# Substitutions in a minibinder against an Actinomycetes helix-turn-helix protein

The target was a helix-turn-helix protein from Actinomycetes, or possibly one domain of it.

Target sequence: MTWKKLDQIRRENPVTDEEEYGQAYAEASLAFELARLVYGLRTQAGLTQTELARRMGTTQSSVARWESGGSLPTIDLLDRLGRAVDVRLELVASHHDPTSSKDSPSCAVAFGAR

Starting binder sequence: MKITAEELEELIKEFSKEIASAADSPSEDEVKEFFEVLIELLVYLIIEERKDGLSTSEIKNIKKAMDKALKKWHEVMDKAKQ

Folding the sequences together gives this model.
């Protein structure tokens, strides 16, 4: 399994800068979460990447890149995506409480389809 | 970094084959493992890209292989949710 080779490489090259690793991990994790969102919205709408790209005024390769985590979509891109697939999106900001999963009062911005 | 761009690209391609071979009956543990591997591969790419240790051509080839692996992972995730 490929994991064995990756695990061996990590043992031979341990990350000595914990902050650099943490930042890269957070970036990768966010990229994959957004990739799943783009992929999910497109497939739930029954669209090919080419059809979505046409609606958004972009290229099929750009859509593929967002769905692969190869680049982070901008808020403008997510707005256009929501309009293209008729989905309302919200950006929610909440106070973080690490001892609870429950949010404090928050602010929200609606975009995409309204 | 002890791994070359070619070795990283090949590792990602081998991982794509492992994901594809599990696609018909993925377990929850396998799906979680695949995601963790994908994150670690992307972390590696992010760090190496920032160090300018990879050529433009090497980055393009690695990202292309990663795109294919993630596409297969999306399919596995969808089946696991059924």
């Amino acid at each position: 399994m490929t994991w064995k080779k990756l695990d061996q490489i990590r043992r031979e090259n341990p990350v000595t800068d914990e902050e650099e690793y943490g930042q890269a991990y957070a970036e990768a994790s966010l990229a994959f979460e957004l990739a799943r969102l783009v992929y999910g919205l497109r497939t739930q709408a029954g669209l090919t990447q080419t059809e979505l790209a046409r609606r958004m005024g972009t290229t099929q390769s750009s859509v593929a890149r967002w769905e692969s985590g190869g680049s982070l979509p901008t808020i403008d891109l997510l707005d256009r995506l929501g309009r293209a697939v008729d989905v309302r999106l919200e950006l929610v900001a909440s106070h973080h409480d690490p001892t609870s999963s429950k949010d404090s009062p928050s602010c929200a911005v609606a975009f995409g389809a309204r | 970094m002890k791994i070359t761009a070619e070795e990283l690209e090949e590792l990602i391609k081998e991982f794509s084959k492992e994901i594809a071979s599990a696609a018909d009956s993925p377990s929850e543990d396998e799906v979680k493992e695949f995601f963790e591997v994908l994150i670690e591969l992307l972390v590696y790419l992010i760090i190496e890209e920032r160090k300018d240790g990879l050529s433009t051509s090497e980055i393009k080839n690695i990202k292309k292989a990663m795109d294919k692996a993630l596409k297969k992972w999306h399919e596995v995730m969808d089946k696991a949710k059924q």

Every structure here was predicted, and every binding outcome was computed from those structures rather than measured.

## Round 1: Ile39 to Leu, Ile46 to Phe, Asp78 to Gln

In the binder's second helix, Ile39 lay against target Tyr25 and Phe32, and Ile46 against target Ala24, Glu27 and Ala28. In its third, Asp78 formed a salt bridge with target Arg36 and a hydrogen bond with target Tyr39.

Taken as a set, the substitutions appeared to disfavor predicted binding, and the starting design was kept. The variant could not be placed reliably on the target. Crowding by phenylalanine and loss of the aspartate's charge were both possible causes.

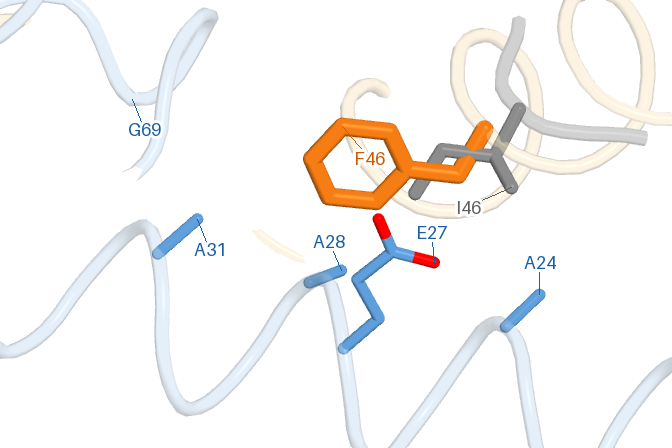
Ile46 to Phe, with the old side chain gray, the new one orange, and target Ala24, Glu27 and Ala28 blue. The close-ups each come from a single predicted structure, whose polar contacts are dashed; the description keeps to bonds found in a majority of the models.

## Round 2: Leu11 to Lys, Glu18 to Lys, Glu40 to Lys

In the binder's first helix, Leu11 touched target Thr2, Lys5 and Leu6, while Glu18 hydrogen-bonded to that threonine. Binder Glu40, in the second helix, paired with target Arg10 and hydrogen-bonded to target Tyr21.

After these substitutions, predicted affinity was far lower, and they were dropped. No dependable binding arrangement emerged. The added lysines may together have placed too much positive charge near target Lys5 and Arg10.

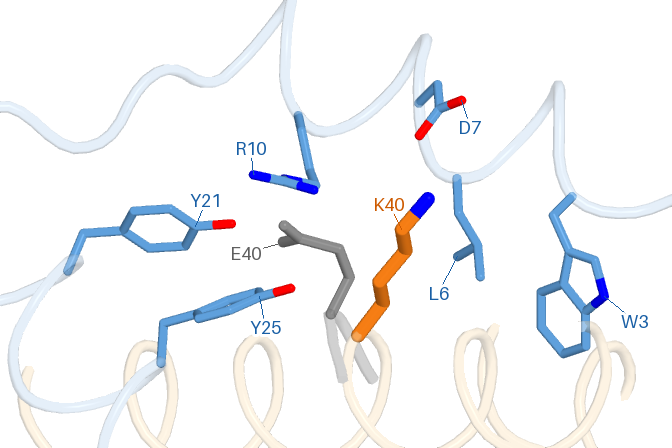
Glu40 to Lys beside target Trp3, Leu6, Arg10 and Tyr21.

## Round 3: Glu18 to Met, Glu40 to Ile

Besides their polar contacts, binder Glu18 rested on target Met1 and Thr2, and binder Glu40 on target Trp3 and Leu6.

What the pair produced was essentially unaltered predicted binding, so the starting design stayed. Binder Met18 reached target Trp3, and binder Ile40 met target Leu6, Arg10 and Tyr25. Nonpolar contact may have compensated for the missing hydrogen bonds and salt bridge.

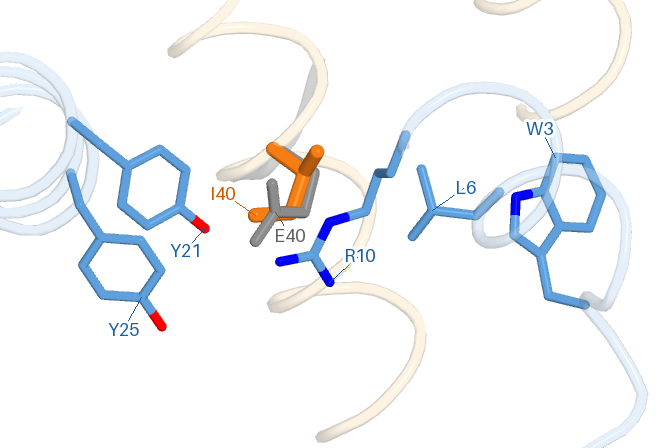
Glu40 to Ile among target Trp3, Leu6, Arg10, Tyr21 and Tyr25.

## Round 4: Met77 to Gln

Met77, in the binder's third helix, only grazed target Arg36.

The computed verdict was roughly unchanged binding, and methionine was retained. Glutamine made similarly faint contact with the arginine, which suggested that this position contributed little in the starting design.

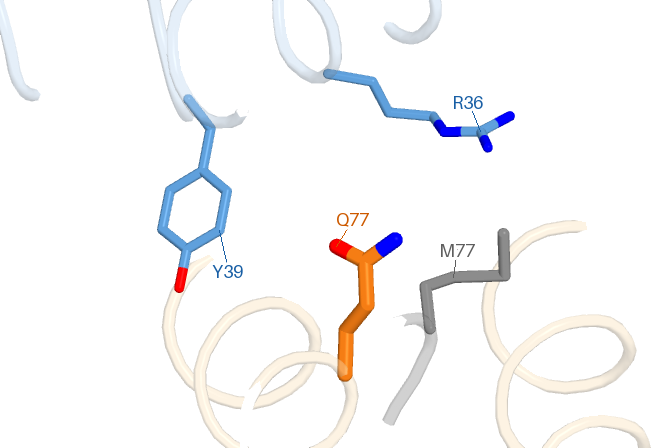
Met77 to Gln near target Arg36 and Tyr39.

## Round 5: Leu11 to Ser, Glu14 to Ile, Lys51 to Pro

Binder Leu11 sat against target Thr2, Lys5 and Leu6, and its neighbor Glu14 formed a salt bridge with that lysine. Lys51, in the binder's second helix, brushed target Glu20.

The variant was predicted to bind about equally well and was not adopted. Binder Ser11 touched target Leu6, binder Ile14 skimmed target Thr2, and the proline made no lasting contact. The binder shifted, bringing its Leu8 and Val37 onto target Leu6 and its Phe34 onto target Trp3, which perhaps offset the losses.

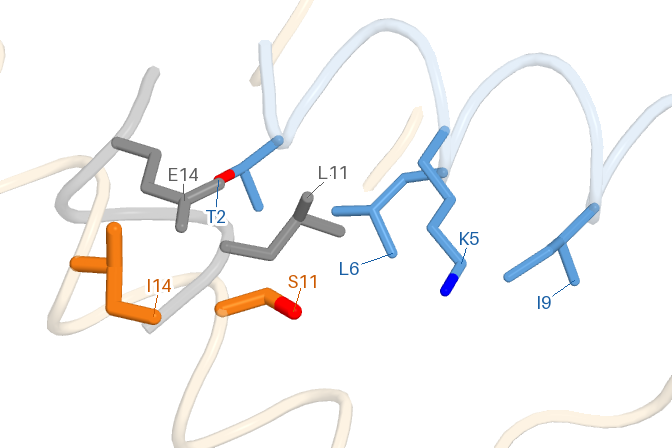
Leu11 to Ser and Glu14 to Ile with target Thr2, Lys5, Leu6 and Ile9.

## Round 6: Glu40 to Pro, Leu42 to Met

Binder Glu40 made polar contacts with target Arg10 and Tyr21, while Leu42, on the same binder helix, leaned on target Ala28 and Phe32.

Taken together, these substitutions appeared to disfavor predicted binding strongly and were discarded. The modelled complex was too uncertain to show new contacts. Proline lacks the backbone hydrogen that a helix uses for bonding, so it may have distorted this central helix, although methionine's part was not isolated.

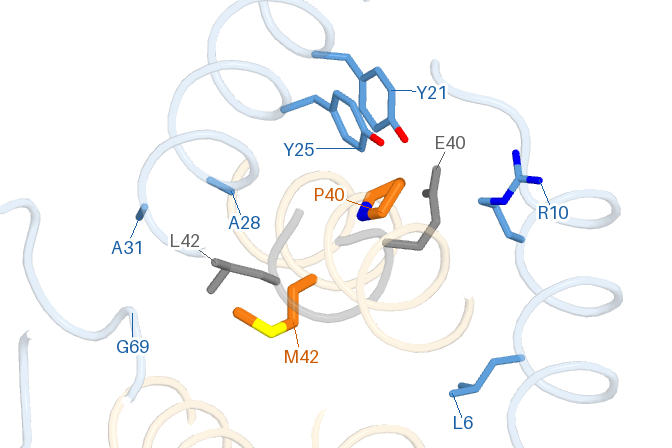
Glu40 to Pro and Leu42 to Met facing target Arg10, Tyr21, Tyr25 and Ala28.

## Round 7: Val37 to Ile, Arg50 to Thr, Leu70 to Ser

On the binder's second helix, Val37 touched target Trp3 and Arg50 formed a salt bridge with target Glu27. On its third, Leu70 met target Phe32 and Ser68.

After the substitutions, computed affinity fell sharply, leaving the starting design in place. The variant found no trustworthy position on the target. Removing both a charge pair and nonpolar cover for target Phe32 could have been responsible.

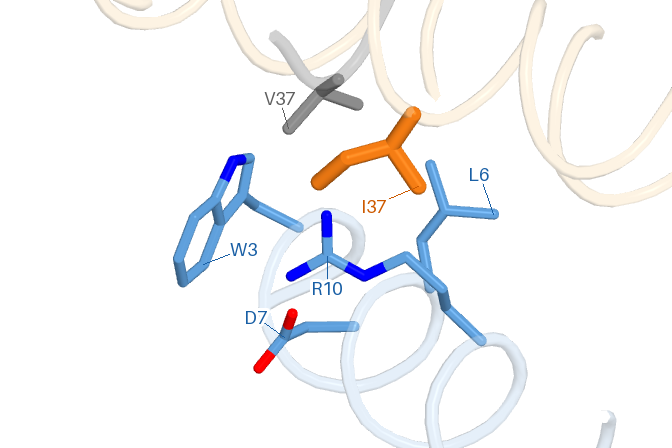
Val37 to Ile near target Trp3, Leu6, Asp7 and Arg10.

## Round 8: Lys2 to Asn, Asp67 to Ala

Lys2, in the binder's opening loop, lightly touched target Glu12 and Asn13. Asp67, in its third helix, hydrogen-bonded to target Ser68.

What this pair produced was tighter predicted binding, and the variant became the best design so far. Binder Asn2 only brushed target Asn13, as binder Ala67 did target Ser68, and binder Ile39 lost contact with target Phe32. These contacts did not explain the gain, but the aspartate's hydrogen bond seemed dispensable.

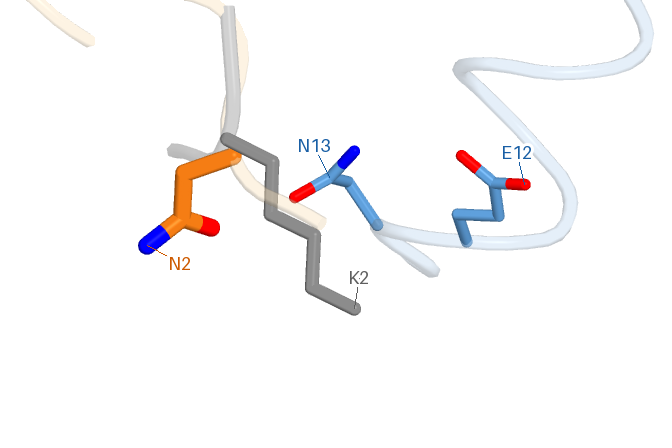
Lys2 to Asn beside target Glu12 and Asn13.

## Round 9: Asn61 to Ala

Asn61, in the binder's third helix, had no consistent contact with the target.

The verdict on Asn61 to Ala was improved predicted binding, and it was carried forward. Alanine also stayed clear of the target. Elsewhere, binder Leu11 traded target Thr2 for Ile9, binder Glu36 hydrogen-bonded to target Tyr25, and binder Ile39 regained target Phe32. Alanine favors helices more than asparagine does, so it may have helped indirectly by steadying the fold.

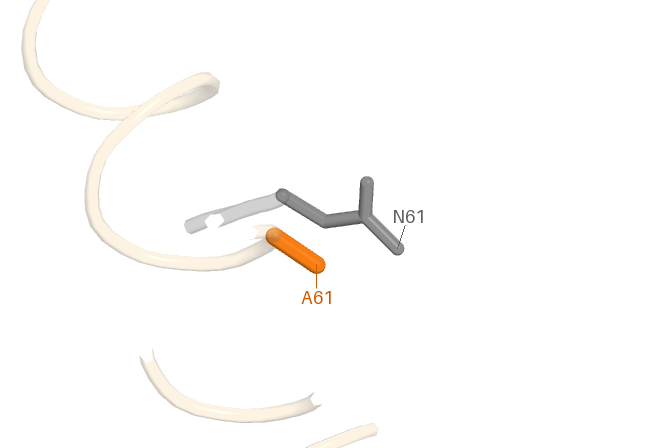
Asn61 to Ala, with no target residue near enough to draw.

## Round 10: Ile46 to Tyr, Trp73 to Tyr, Glu75 to Met

Binder Ile46 covered target Ala24, Glu27 and Ala28. In the binder's third helix, Trp73 lay against target Arg36 and Glu75 grazed target Tyr39.

This variant was predicted to bind far worse than the best design so far and was set aside. Binder Tyr46 missed target Ala24, binder Tyr73 met target Phe32 instead of Arg36, and the methionine had no steady partner. Binder Phe35 also left target Glu33 and Arg36. Uncovering the arginine, or fitting a ring poorly against the target's alanines, may have been costly.

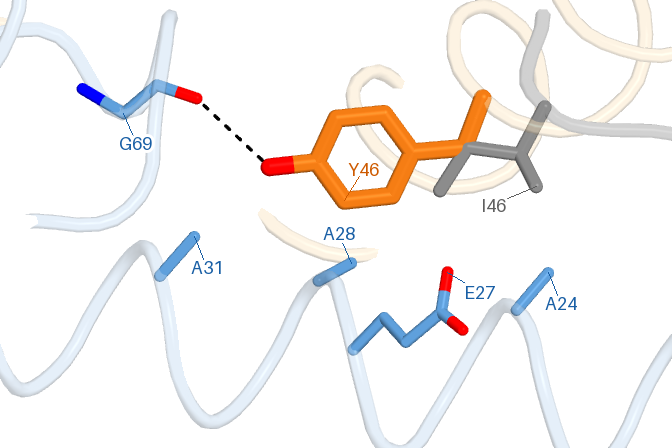
Ile46 to Tyr opposite target Ala24, Glu27, Ala28 and Ala31.

## Round 11: Asn2 to Leu, Val43 to Phe, His74 to Asp

The backbone of binder Asn2 hydrogen-bonded to target Asn13, and binder Val43 nestled among target Tyr21, Ala24 and Tyr25. His74, in the binder's third helix, touched target Arg36 and Tyr39 and hydrogen-bonded to the backbone of target Glu67.

As a group, the substitutions appeared to disfavor modelled binding heavily, and none was kept. Without a reliable complex the cause remained uncertain, though phenylalanine may have overfilled the space that valine occupied.

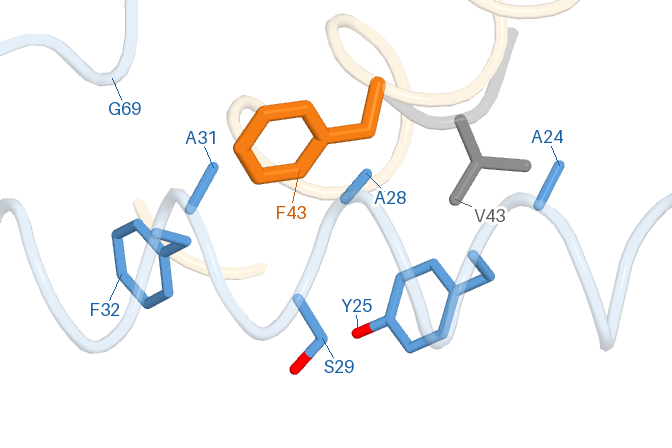
Val43 to Phe with target Ala24, Tyr25, Ala28 and Phe32.

## Round 12: Leu42 to Lys, Leu70 to Met, His74 to Leu

Binder Leu42 and Leu70 both touched target Phe32, along with target Ala28 and Ser68 respectively. Binder His74 lay against target Arg36 and Tyr39 and bonded to the backbone of target Glu67.

After these substitutions, predicted affinity was higher, and the variant became the best design so far. Binder Lys42 kept leucine's contacts and added a hydrogen bond to the backbone of target Gly69. Binder Met70 and Leu74 preserved their predecessors' packing, without the histidine's hydrogen bond, and binder Met77 reached target Tyr39. Lysine's hydrocarbon stem and polar tip plausibly suited its site, but no substitution could be credited alone.

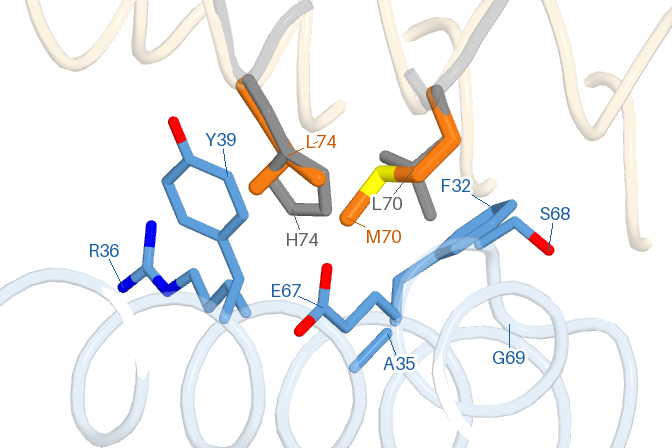
Leu70 to Met and His74 to Leu against target Phe32, Arg36, Tyr39 and Ser68.

## Round 13: Met70 to Lys, Asp78 to Phe

Binder Met70 rested on target Phe32 and Ser68, and binder Asp78 hydrogen-bonded to target Tyr39.

What these substitutions produced was much weaker predicted binding, and both were rejected. Binder Lys70 kept the same neighbors, while binder Phe78 touched target Tyr39 and Gly40 without a hydrogen bond. Losing that bond, or partly burying a charge at position 70, might have outweighed the added packing.

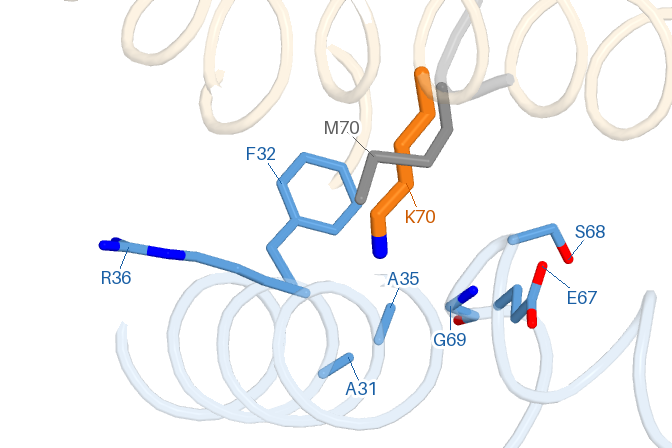
Met70 to Lys near target Phe32, Ala35, Arg36 and Ser68.

## Round 14: Ile39 to Leu, Lys42 to Ala

Binder Ile39 contacted target Tyr25, Ala28 and Ser29. Binder Lys42 stretched across target Ala28 and Phe32 to the backbone of target Gly69.

The predicted verdict was reduced binding, so neither substitution was retained. Binder Leu39 added contact with target Phe32, but binder Ala42 touched only that ring. Losing lysine's reach was a reasonable explanation, although Ile39 to Leu had also featured in the weaker variant of round 1.

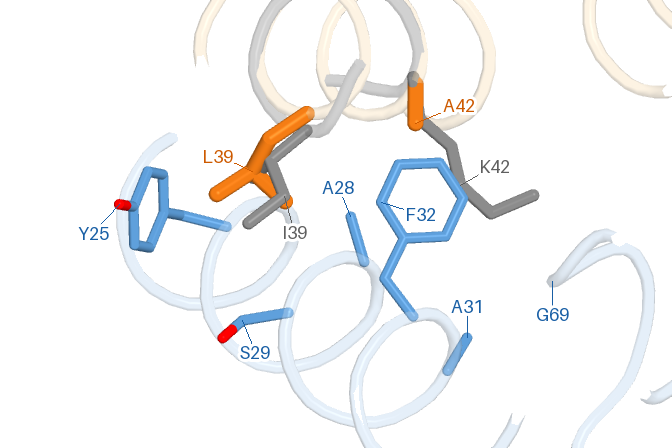
Ile39 to Leu and Lys42 to Ala beside target Tyr25, Ala28, Phe32 and Gly69.

## Round 15: Leu11 to Phe, Glu14 to Leu, Glu18 to Asp

Along the binder's first helix, Leu11 touched target Lys5 and Ile9, Glu14 paired with that lysine, and Glu18 lay on target Trp3.

The variant was expected to bind worse and was not carried forward. Binder Phe11 met target Thr2, Trp3 and Leu6, binder Leu14 touched the same threonine, and binder Asp18 hydrogen-bonded to it. Binder Tyr44 lost its bond to the backbone of target Asn13. Contacts at the very start of the target's chain apparently failed to replace those lost farther along.

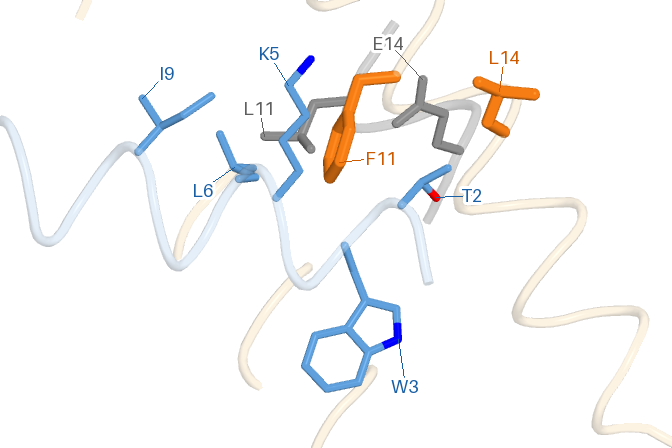
Leu11 to Phe and Glu14 to Leu with target Thr2, Trp3, Lys5, Leu6 and Ile9.

## Round 16: Glu14 to Asn, Glu40 to Arg, Ile47 to Met

Binder Glu14 paired with target Lys5. In the binder's second helix, Glu40 touched target Leu6 and Tyr25 and hydrogen-bonded to target Tyr21, while Ile47 met target Val15, Glu20 and Ala24.

Taken together, the substitutions appeared binding-neutral in the prediction, and the best design so far stood. Binder Asn14 grazed target Thr2, binder Arg40 lay on target Trp3, and binder Met47 touched target Glu20 and Tyr21. Regained hydrogen bonds to target Thr2 and Tyr25 may have balanced the losses. The tolerance of arginine argued against blaming round 2 solely on positive charge at position 40.

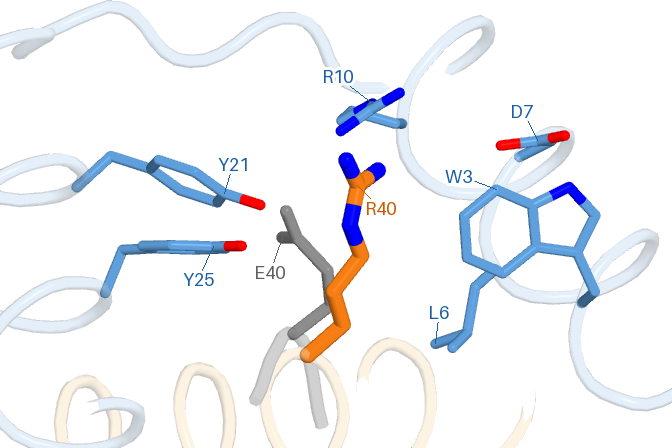
Glu40 to Arg among target Trp3, Asp7, Arg10 and Tyr21.

## Round 17: Leu38 to Phe

Leu38, in the binder's second helix, pressed against target Phe32.

After Leu38 to Phe, predicted affinity was lower, and leucine stayed. The new ring still touched target Phe32, and binder Met77 gained target Arg36, but binder Ile39 lost target Ala28. The bulkier side chain may have disturbed the neighboring packing.

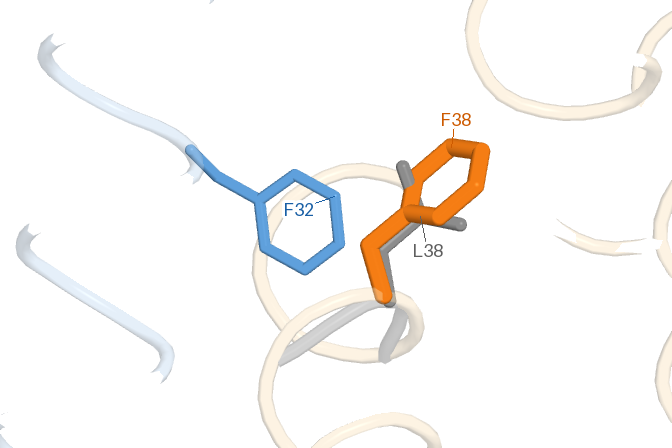
Leu38 to Phe next to target Phe32.

## The final design

The best design overall came from round 12 and was predicted to bind far better than the starting one. It carried Lys2 to Asn, Leu42 to Lys, Asn61 to Ala, Asp67 to Ala, Leu70 to Met and His74 to Leu.

Final binder sequence: MNITAEELEELIKEFSKEIASAADSPSEDEVKEFFEVLIELKVYLIIEERKDGLSTSEIKAIKKAMAKAMKKWLEVMDKAKQ

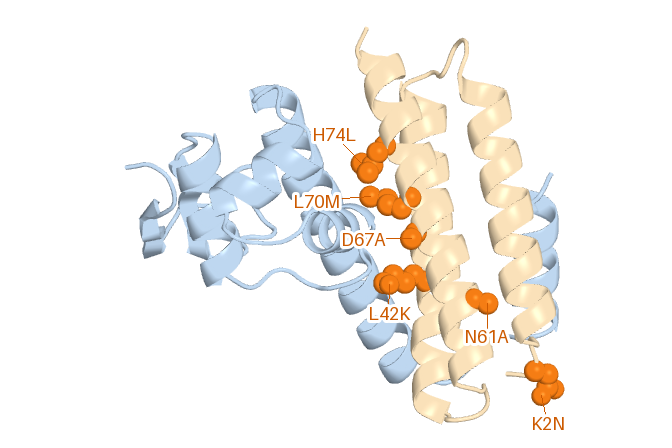
The final complex, with the target pale blue, the binder pale orange, and side chains that differ from the start as orange spheres.

## What this target wants from a binder

The predictions favored aliphatic side chains at binder positions 38, 39, 43, 46 and 47, laid along the target helix from Glu20 to Phe32. They also favored the combination of binder Lys42, reaching target Gly69, with binder Met70 on target Phe32 and binder Leu74 on target Arg36 and Tyr39. Binder Phe35, Trp73 and Asp78 completed that patch, and binder Arg50 paired with target Glu27. Away from the interface, helix-friendly alanine was preferred at position 61.

Binder positions 11, 14, 18 and 40, facing the target's first helix, accepted several changes without predicted gain, but not a cluster of lysines. The clearest thing to avoid was phenylalanine at 38, which was tested alone. With less certainty, because they came in combinations, the predictions disfavored aromatic rings at 11, 43, 46 and 78, proline at 40, alanine at 42, and serine or lysine at 70.